Tuning a nanobody against a Curtobacterium HIT family protein

The starting design was a nanobody (VHH) modelled against a largely helical patch of a HIT family protein from Curtobacterium. All structures and binding outcomes here were computed, not measured.

Target: MPTDCVFDDVPRASRLVEDGLVVALLDVNPVSPGHSLVVPKRHVVSWFEATADEVAAMTRLVRALKLVLDDRYRPDGYNVGFNDGSAAGQTVFHAHLHVIPRYGGDVPDPAGGIRHTVPGRGYYSPGTRPSHP

Starting nanobody: QVQLVESGGGLVQAGDSLRLSCAASGLTVSDSVTGWFRQAPGREREFVASISDDESTIYGTDSVKGRFAISRDNAKNTMYLQMNSLKPEDTAVYYCAAVPLSPREPPPTYWGQGTQVTVSS

Computed backbone of the complex, before any changes:
Amino acid sequence: MPTDCVFDDVPRASRLVEDGLVVALLDVNPVSPGHSLVVPKRHVVSWFEATADEVAAMTRLVRALKLVLDDRYRPDGYNVGFNDGSAAGQTVFHAHLHVIPRYGGDVPDPAGGIRHTVPGRGYYSPGTRPSHP
Amino acid sequence: QVQLVESGGGLVQAGDSLRLSCAASGLTVSDSVTGWFRQAPGREREFVASISDDESTIYGTDSVKGRFAISRDNAKNTMYLQMNSLKPEDTAVYYCAAVPLSPREPPPTYWGQGTQVTVSS
């Protein structure tokens, strides 16, 4: 049967780094230069259903991927995370870890980071954002 | 302050083996993600292999996997790349790189100056 999942057959030319269990590739809809995905080769929908070996392999591959992205894009930081489940915005039901390079000045105020996935809740309480160095 | 120094490059024939060394100072290789990259003339620099703090290894392409082996000697604070069954397409400048594991802002990647490997047919 044909597969409907884009991550089931990642083309070899698209693979940035890989090992026996996991692979990294550039996101085809990047939000920043170098926006990448780390993906288990086994079709598993949720990060929470990955085996312990898969979880460890994904973590290690992210570290190797950082070497590659630092070399190619020289970012100033990263946001790293999953959208797990429809309520969190998952639209491809094969677990994929987003690795999003960040660059100084790419947004006016990056404080809060991933917290901004819930609109209006990204900053810590108004007036309580850290004002010390 | 941080310094990575490659050695062991040279001119060899296809089928030969070569071992590259990367001696580190100013950082501890066992507390870093360290690796090798290579750059052939007219090409972008490409990832060859990395070794993590827990000694797990990642290799960049199937063509190097099985022929190349990354390792380290923590007592000498040195990383190695054993290259076997060398082919002319392995001709490149080989660079070692390291990223210290740090709880601060993303640490920079430190790079060596490179060592030339030339494989003649």

Numbering runs sequentially along each chain, without an antibody scheme. Binder Val33 (CDR1), Val99 (CDR3) and framework Phe37 gathered around target Leu67. Binder Phe47 lay against target Val17 and Val68, and Ile58 (CDR2) against target Asp19, Leu61 and Ala64. Around this greasy centre, binder Arg45, Asp53 and Asp62 formed salt bridges with target Asp71, Arg63 and Arg12, respectively. Each design below was made from the best one so far, called the parent.

1. T34M+V99L changed Thr34 (CDR1), which grazed target Leu67, and Val99 (CDR3), which packed against it. With these mutations, the target was predicted to be held more tightly, and this design became the parent. Met34 made no steady contact, while Leu99 lay against target Lys66. The longer leucine may have suited the lysine's hydrocarbon stem, though an indirect contribution from Met34 was also possible.

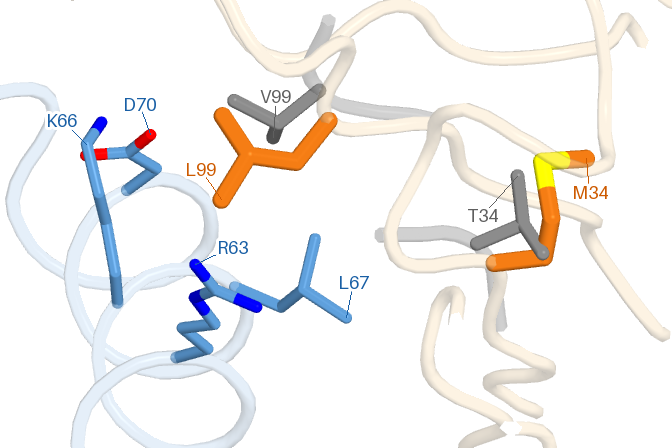
T34M+V99L by target Arg63, Lys66, Leu67 and Asp70, with old side chains gray, new ones orange and target residues blue. These views use one predicted model apiece and draw its polar contacts as dashes; the text goes by what most predictions agree on, which may be fewer bonds.

2. S50N+I58V altered CDR2, where Ser50 brushed target Ala64 and Leu67, and Ile58 now rested on target Arg60 and Leu61. Modelled binding moved downward, so the parent stayed. Both new residues contacted target Ala64, and Val58 kept Arg60 but lost Leu61. Binder Phe37 also left target Asp71. Valine may have been too short, or asparagine too bulky.

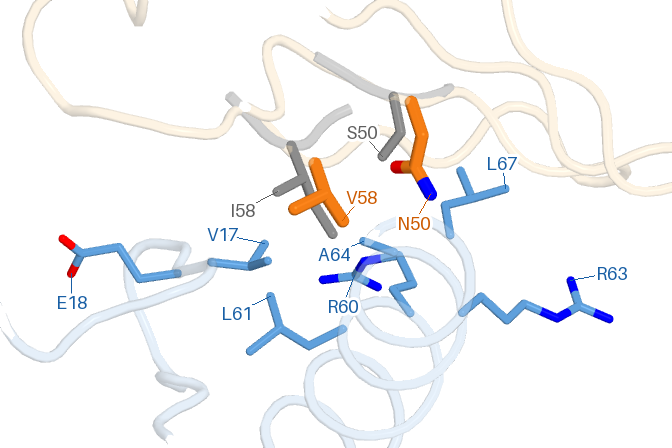
S50N+I58V near target Arg60, Leu61, Ala64 and Leu67.

3. G35E+D53V+T109H touched every CDR. Binder Gly35 had skimmed target Leu67, Asp53 had paired with target Arg63, and Thr109 had packed and hydrogen-bonded against target Asp70. This design was predicted to bind far less strongly and could not be placed reliably. Losing the salt bridge and putting a carboxylate beside a leucine were both plausible causes.

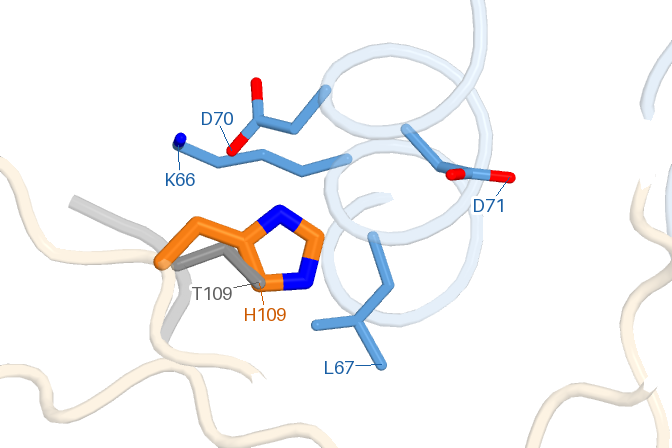
T109H laid onto the parent's pose, with target Lys66, Leu67, Asp70 and Asp71.

4. L101I+T109G changed CDR3 residues Leu101, which leaned on target Arg63, and Thr109, the partner of target Asp70. The complex was expected to form far less readily, and no dependable pose emerged. Glycine lacks threonine's hydroxyl and methyl groups and may have loosened the loop, but the branched isoleucine could also have fitted poorly.

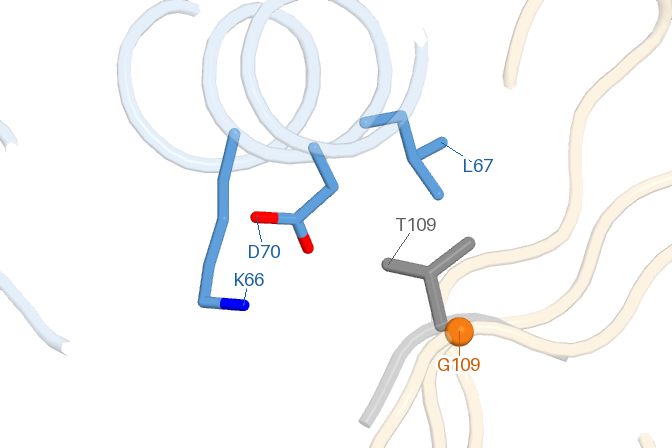
T109G beside target Lys66, Leu67 and Asp70.

5. D54Q+I58N replaced CDR2 residues Asp54, in faint contact with target Arg60, and Ile58, seated on target Arg60 and Leu61. The target was predicted to be held far more weakly, with the binding geometry uncertain. A polar amide probably made a poor partner for Leu61, and removing an acid near Arg60 may have added to the cost.

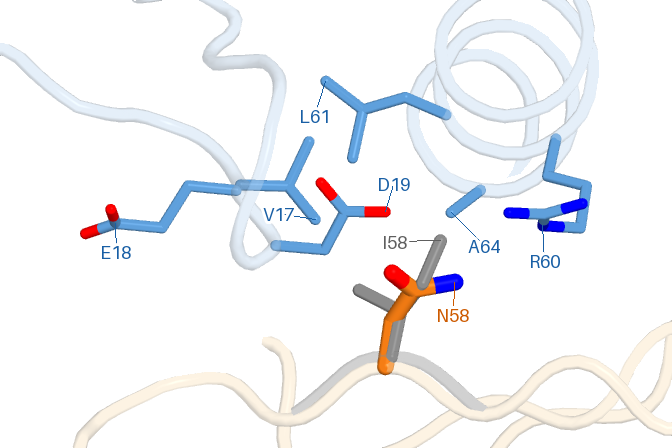
I58N laid onto the parent's pose, near target Arg60, Leu61 and Ala64.

6. S52A+I58N+L99N changed Ser52 (CDR2), which had no stable contact, along with binder Ile58, on target Arg60 and Leu61, and Leu99, on target Lys66. Per the model, binding fell far below the parent's. Ala52 grazed target Arg63, Asn58 shifted to target Ala64, and Asn99 stayed on Lys66, while binder Leu101 came off Arg63. The amides seemingly could not replace the hydrophobic surface lost.

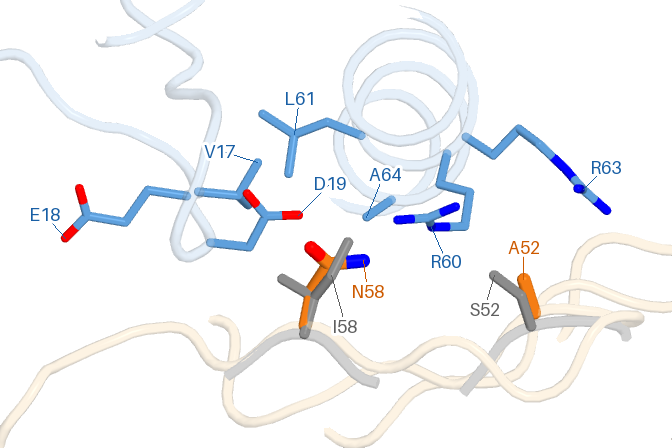
S52A+I58N near target Arg60, Leu61, Arg63 and Ala64.

7. I58G+L99F+P107R again changed the binder's Ile58 and Leu99, with their contacts to target Arg60, Leu61 and Lys66, plus Pro107 (CDR3), which just reached Lys66. The design was expected to bind far less strongly, and its pose was unresolved. Glycine may have left a cavity, while arginine risked repulsion from the lysine.

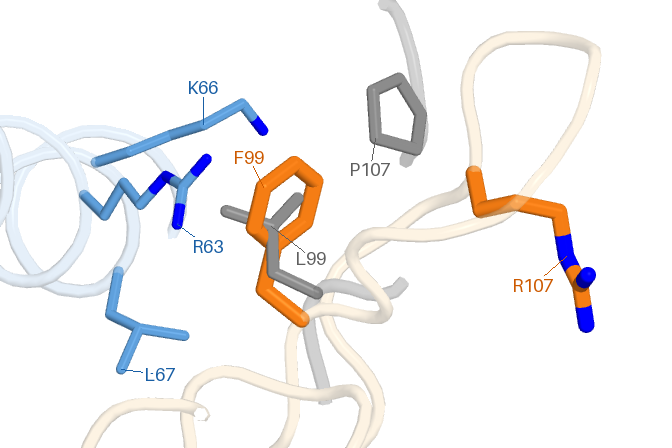
L99F+P107R with target Arg63, Lys66 and Leu67.

8. S56N+P107S changed Ser56 (CDR2), which lay against target Arg60, and binder Pro107, at the edge of target Lys66. The complex was predicted to form more readily, and both mutations were carried forward. Asn56 kept the packing and added a hydrogen bond to Arg60, while Ser107 still only brushed Lys66. An amide oxygen is a good acceptor for arginine, making that bond a likely contributor, although neither mutation was tested alone.

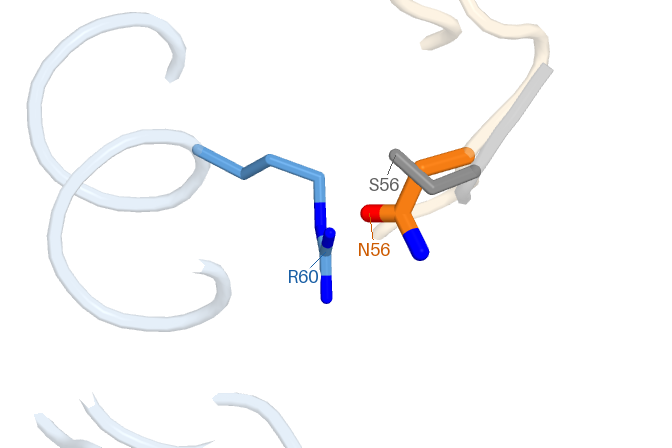
S56N beside target Arg60.

9. V33A+D53G trimmed Val33 (CDR1), which covered target Arg63 and Leu67, and Asp53 (CDR2), the salt-bridge partner of Arg63. The computed hold on the target was far weaker, and there was no trustworthy pose. Stripping both packing and charge pairing from the same arginine probably undermined this part of the interface.

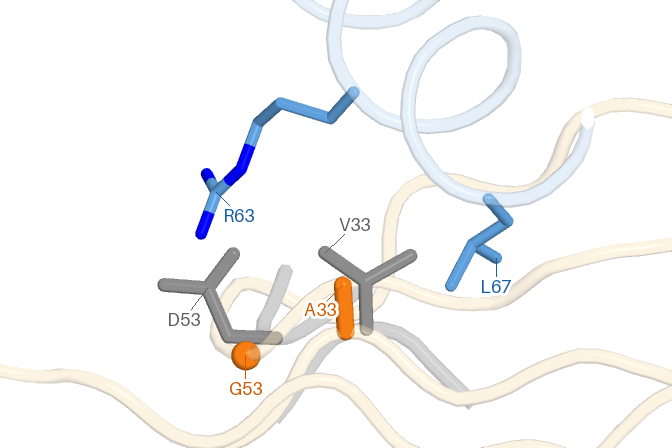
V33A+D53G with target Arg63 and Leu67.

10. S50V+S107G replaced lightly engaged binder serines: Ser50 near target Ala64 and Leu67, and Ser107 near target Lys66. Modelled binding dropped relative to the parent. Val50 pressed against Ala64, and Gly107 kept a marginal contact with Lys66. The contacts did not clearly explain the loss, though design 2 had also suggested limited room at position 50.

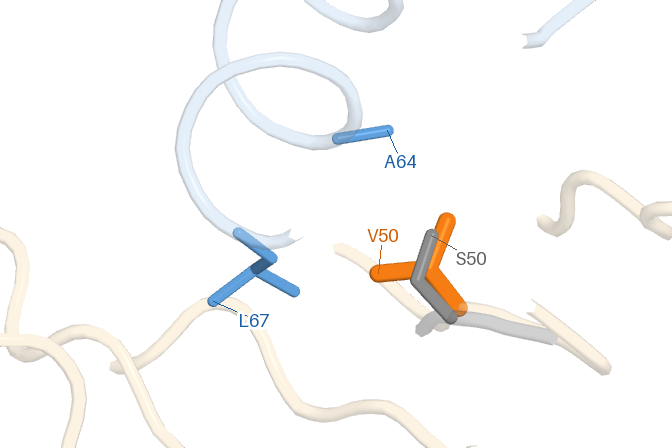
S50V facing target Ala64 and Leu67.

11. S52D+I58Y+L101E changed binder Ser52, by now grazing target Arg60 and Arg63, Ile58, on target Leu61, and Leu101, on Arg63. The design was predicted to bind less strongly. Yet Asp52 formed a salt bridge with Arg63, Tyr58 spread over target Val17, Asp19, Leu61 and Ala64, and binder Asp62 gained packing against target Arg12. Glu101 had no lasting contact. That loss, or the cost of burying polar groups, may have outweighed the gains.

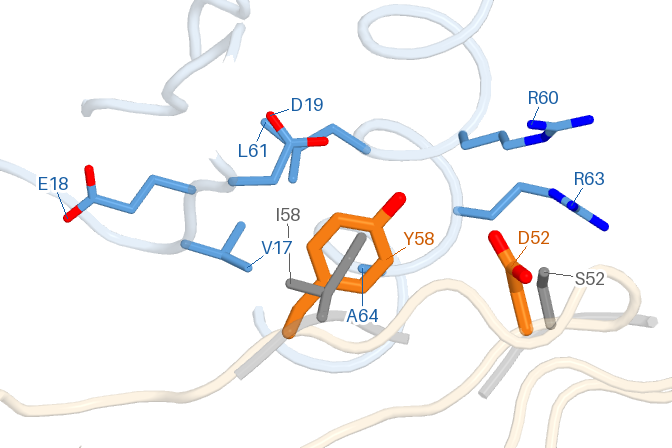
S52D+I58Y near target Val17, Asp19, Leu61, Arg63 and Ala64.

12. S50T+D54R+N56L reworked CDR2, where Ser50 skimmed target Ala64 and Leu67, Asp54 brushed target Arg60, and Asn56 hydrogen-bonded to it. The complex was expected to form far less readily and had no reliable geometry. Arg60 was a likely trouble spot, since leucine's side chain cannot accept its hydrogen bond and another arginine would tend to repel it.

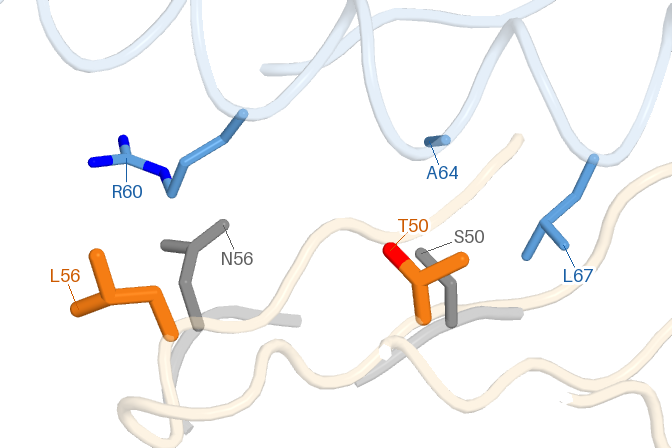
S50T+N56L with target Arg60, Ala64 and Leu67.

13. G35L+L99F+S107R enlarged binder Gly35, just touching target Leu67, and binder Leu99 and Ser107, in firm and light contact with target Lys66. The target was predicted to be held far more weakly, without a convincing pose. Crowding or charge repulsion could have been responsible, as Phe99 and Arg107 had also appeared together in design 7.

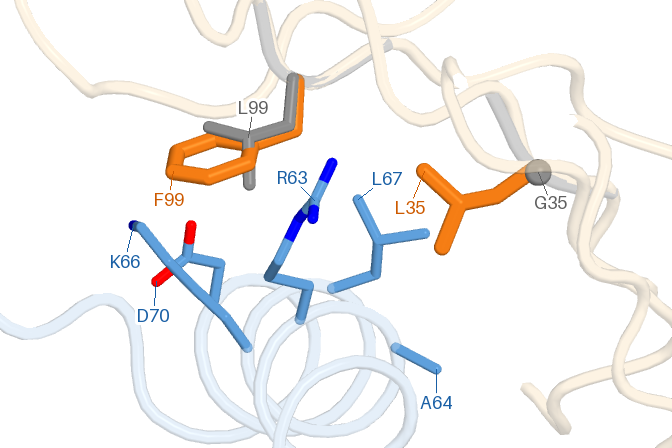
G35L+L99F laid onto the parent's pose, near target Ala64, Lys66 and Leu67.

14. T57P+E105L+P108E changed Thr57 (CDR2) and Glu105 and Pro108 (CDR3), none of which consistently touched the target. Per the model, binding moved upward, and this design became the parent. Of the new residues, only Glu108 reached the target, grazing Asp70. Elsewhere, binder Ser52 gained a hydrogen bond to target Arg63, and binder Asp54 and Ile58 settled against target Arg60, while binder Asn56 lost its hydrogen bond there. The benefit was probably indirect, through loop shape, and could not be assigned to one mutation.

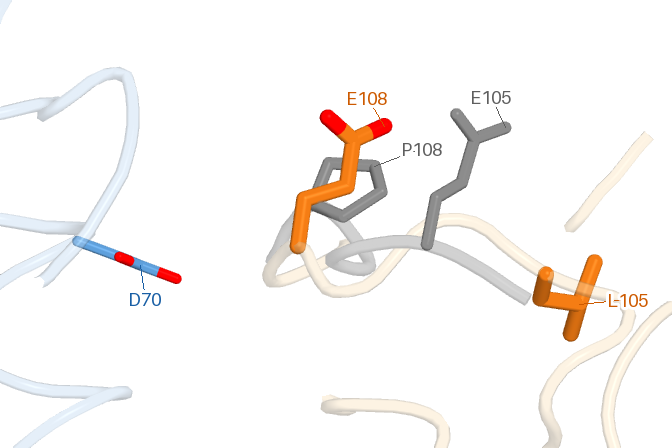
E105L+P108E with target Asp70.

15. S107Y+T109N changed CDR3 residues Ser107, whose backbone now hydrogen-bonded to target Lys66, and Thr109, which lay on target Leu67 and Asp70 and hydrogen-bonded to the latter. The design was expected to bind less strongly. Tyr107 traded the backbone bond for packing on Lys66, and Asn109 kept its Asp70 contacts but lost Leu67. Threonine's methyl group may therefore have mattered alongside its hydroxyl.

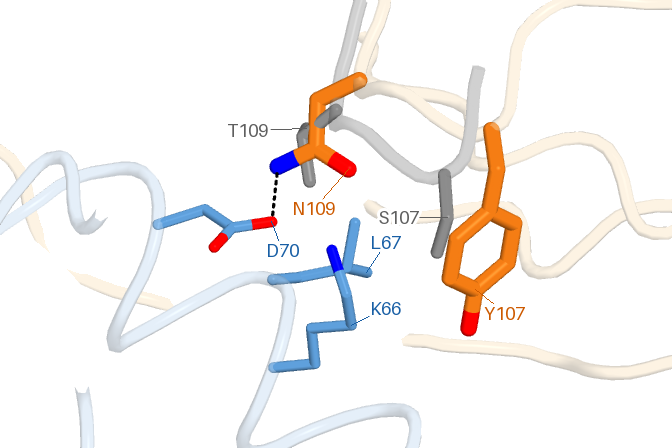
S107Y+T109N beside target Lys66, Leu67 and Asp70.

16. S52K+D53E+Y59R changed CDR2 residues Ser52 and Asp53, both bonded to target Arg63, and Tyr59, which scarcely reached target Glu18. The complex was predicted to form far less readily. Arg59 made a backbone-to-backbone hydrogen bond with Glu18, but Glu53 lost the salt bridge, and Lys52 lay on target Arg60 with its charge near Arg63. Binder Lys65 approached target Arg12, binder Ser107 lost its bond to target Lys66, and binder Thr109 its packing on target Asp70. Repulsion and a misplaced carboxylate probably unsettled the interface.

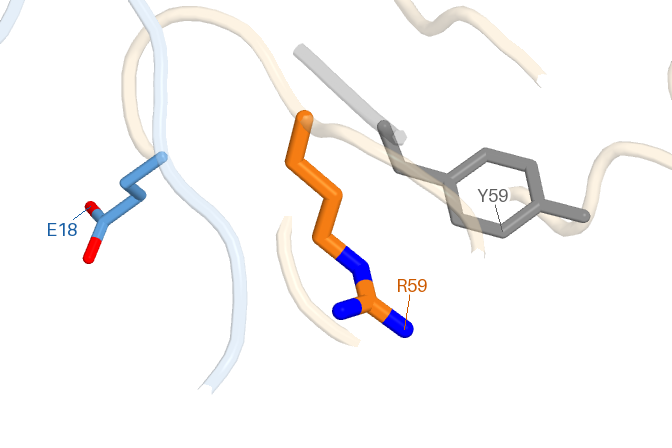
Y59R beside target Glu18.

The best design was number 14, carrying T34M+S56N+T57P+V99L+E105L+P107S+P108E. Its predicted binding was far better than the starting design's, and its interface was modelled with confidence.

Final nanobody: QVQLVESGGGLVQAGDSLRLSCAASGLTVSDSVMGWFRQAPGREREFVASISDDENPIYGTDSVKGRFAISRDNAKNTMYLQMNSLKPEDTAVYYCAALPLSPRLPSETYWGQGTQVTVSS

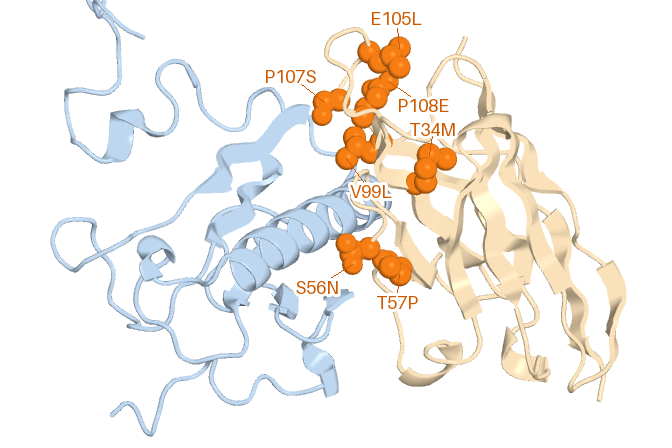
The final complex, with the target pale blue, the binder pale orange and side chains that differ from the start as orange spheres.

The predictions favored hydrophobic cover for the target's Leu61, Ala64, Leu67 and Val68, supplied by binder Val33, Phe37, Phe47 and Ile58. Binder Leu99, Leu101 and Trp111 extended the packing to target Lys66, Arg63 and Asp71. Target Arg60 and Arg63 were best met by short acidic or polar CDR2 side chains: Ser52, Asp53, Asp54 and Asn56. Framework Arg45 and Asp62 kept their salt bridges to target Asp71 and Arg12. In CDR3, Ser107 offered its backbone to target Lys66, and Thr109 served both target Leu67 and Asp70.

The predictions disfavored positive charge facing the target's Arg60, Arg63 or Lys66, larger residues at binder positions 35 and 50, and every replacement tried for binder Asp53, Ile58 and Thr109. Because mutations always came in groups, these preferences remained inferences. Added contacts did not ensure better predicted binding, whereas changing loop residues outside the direct interface could improve it.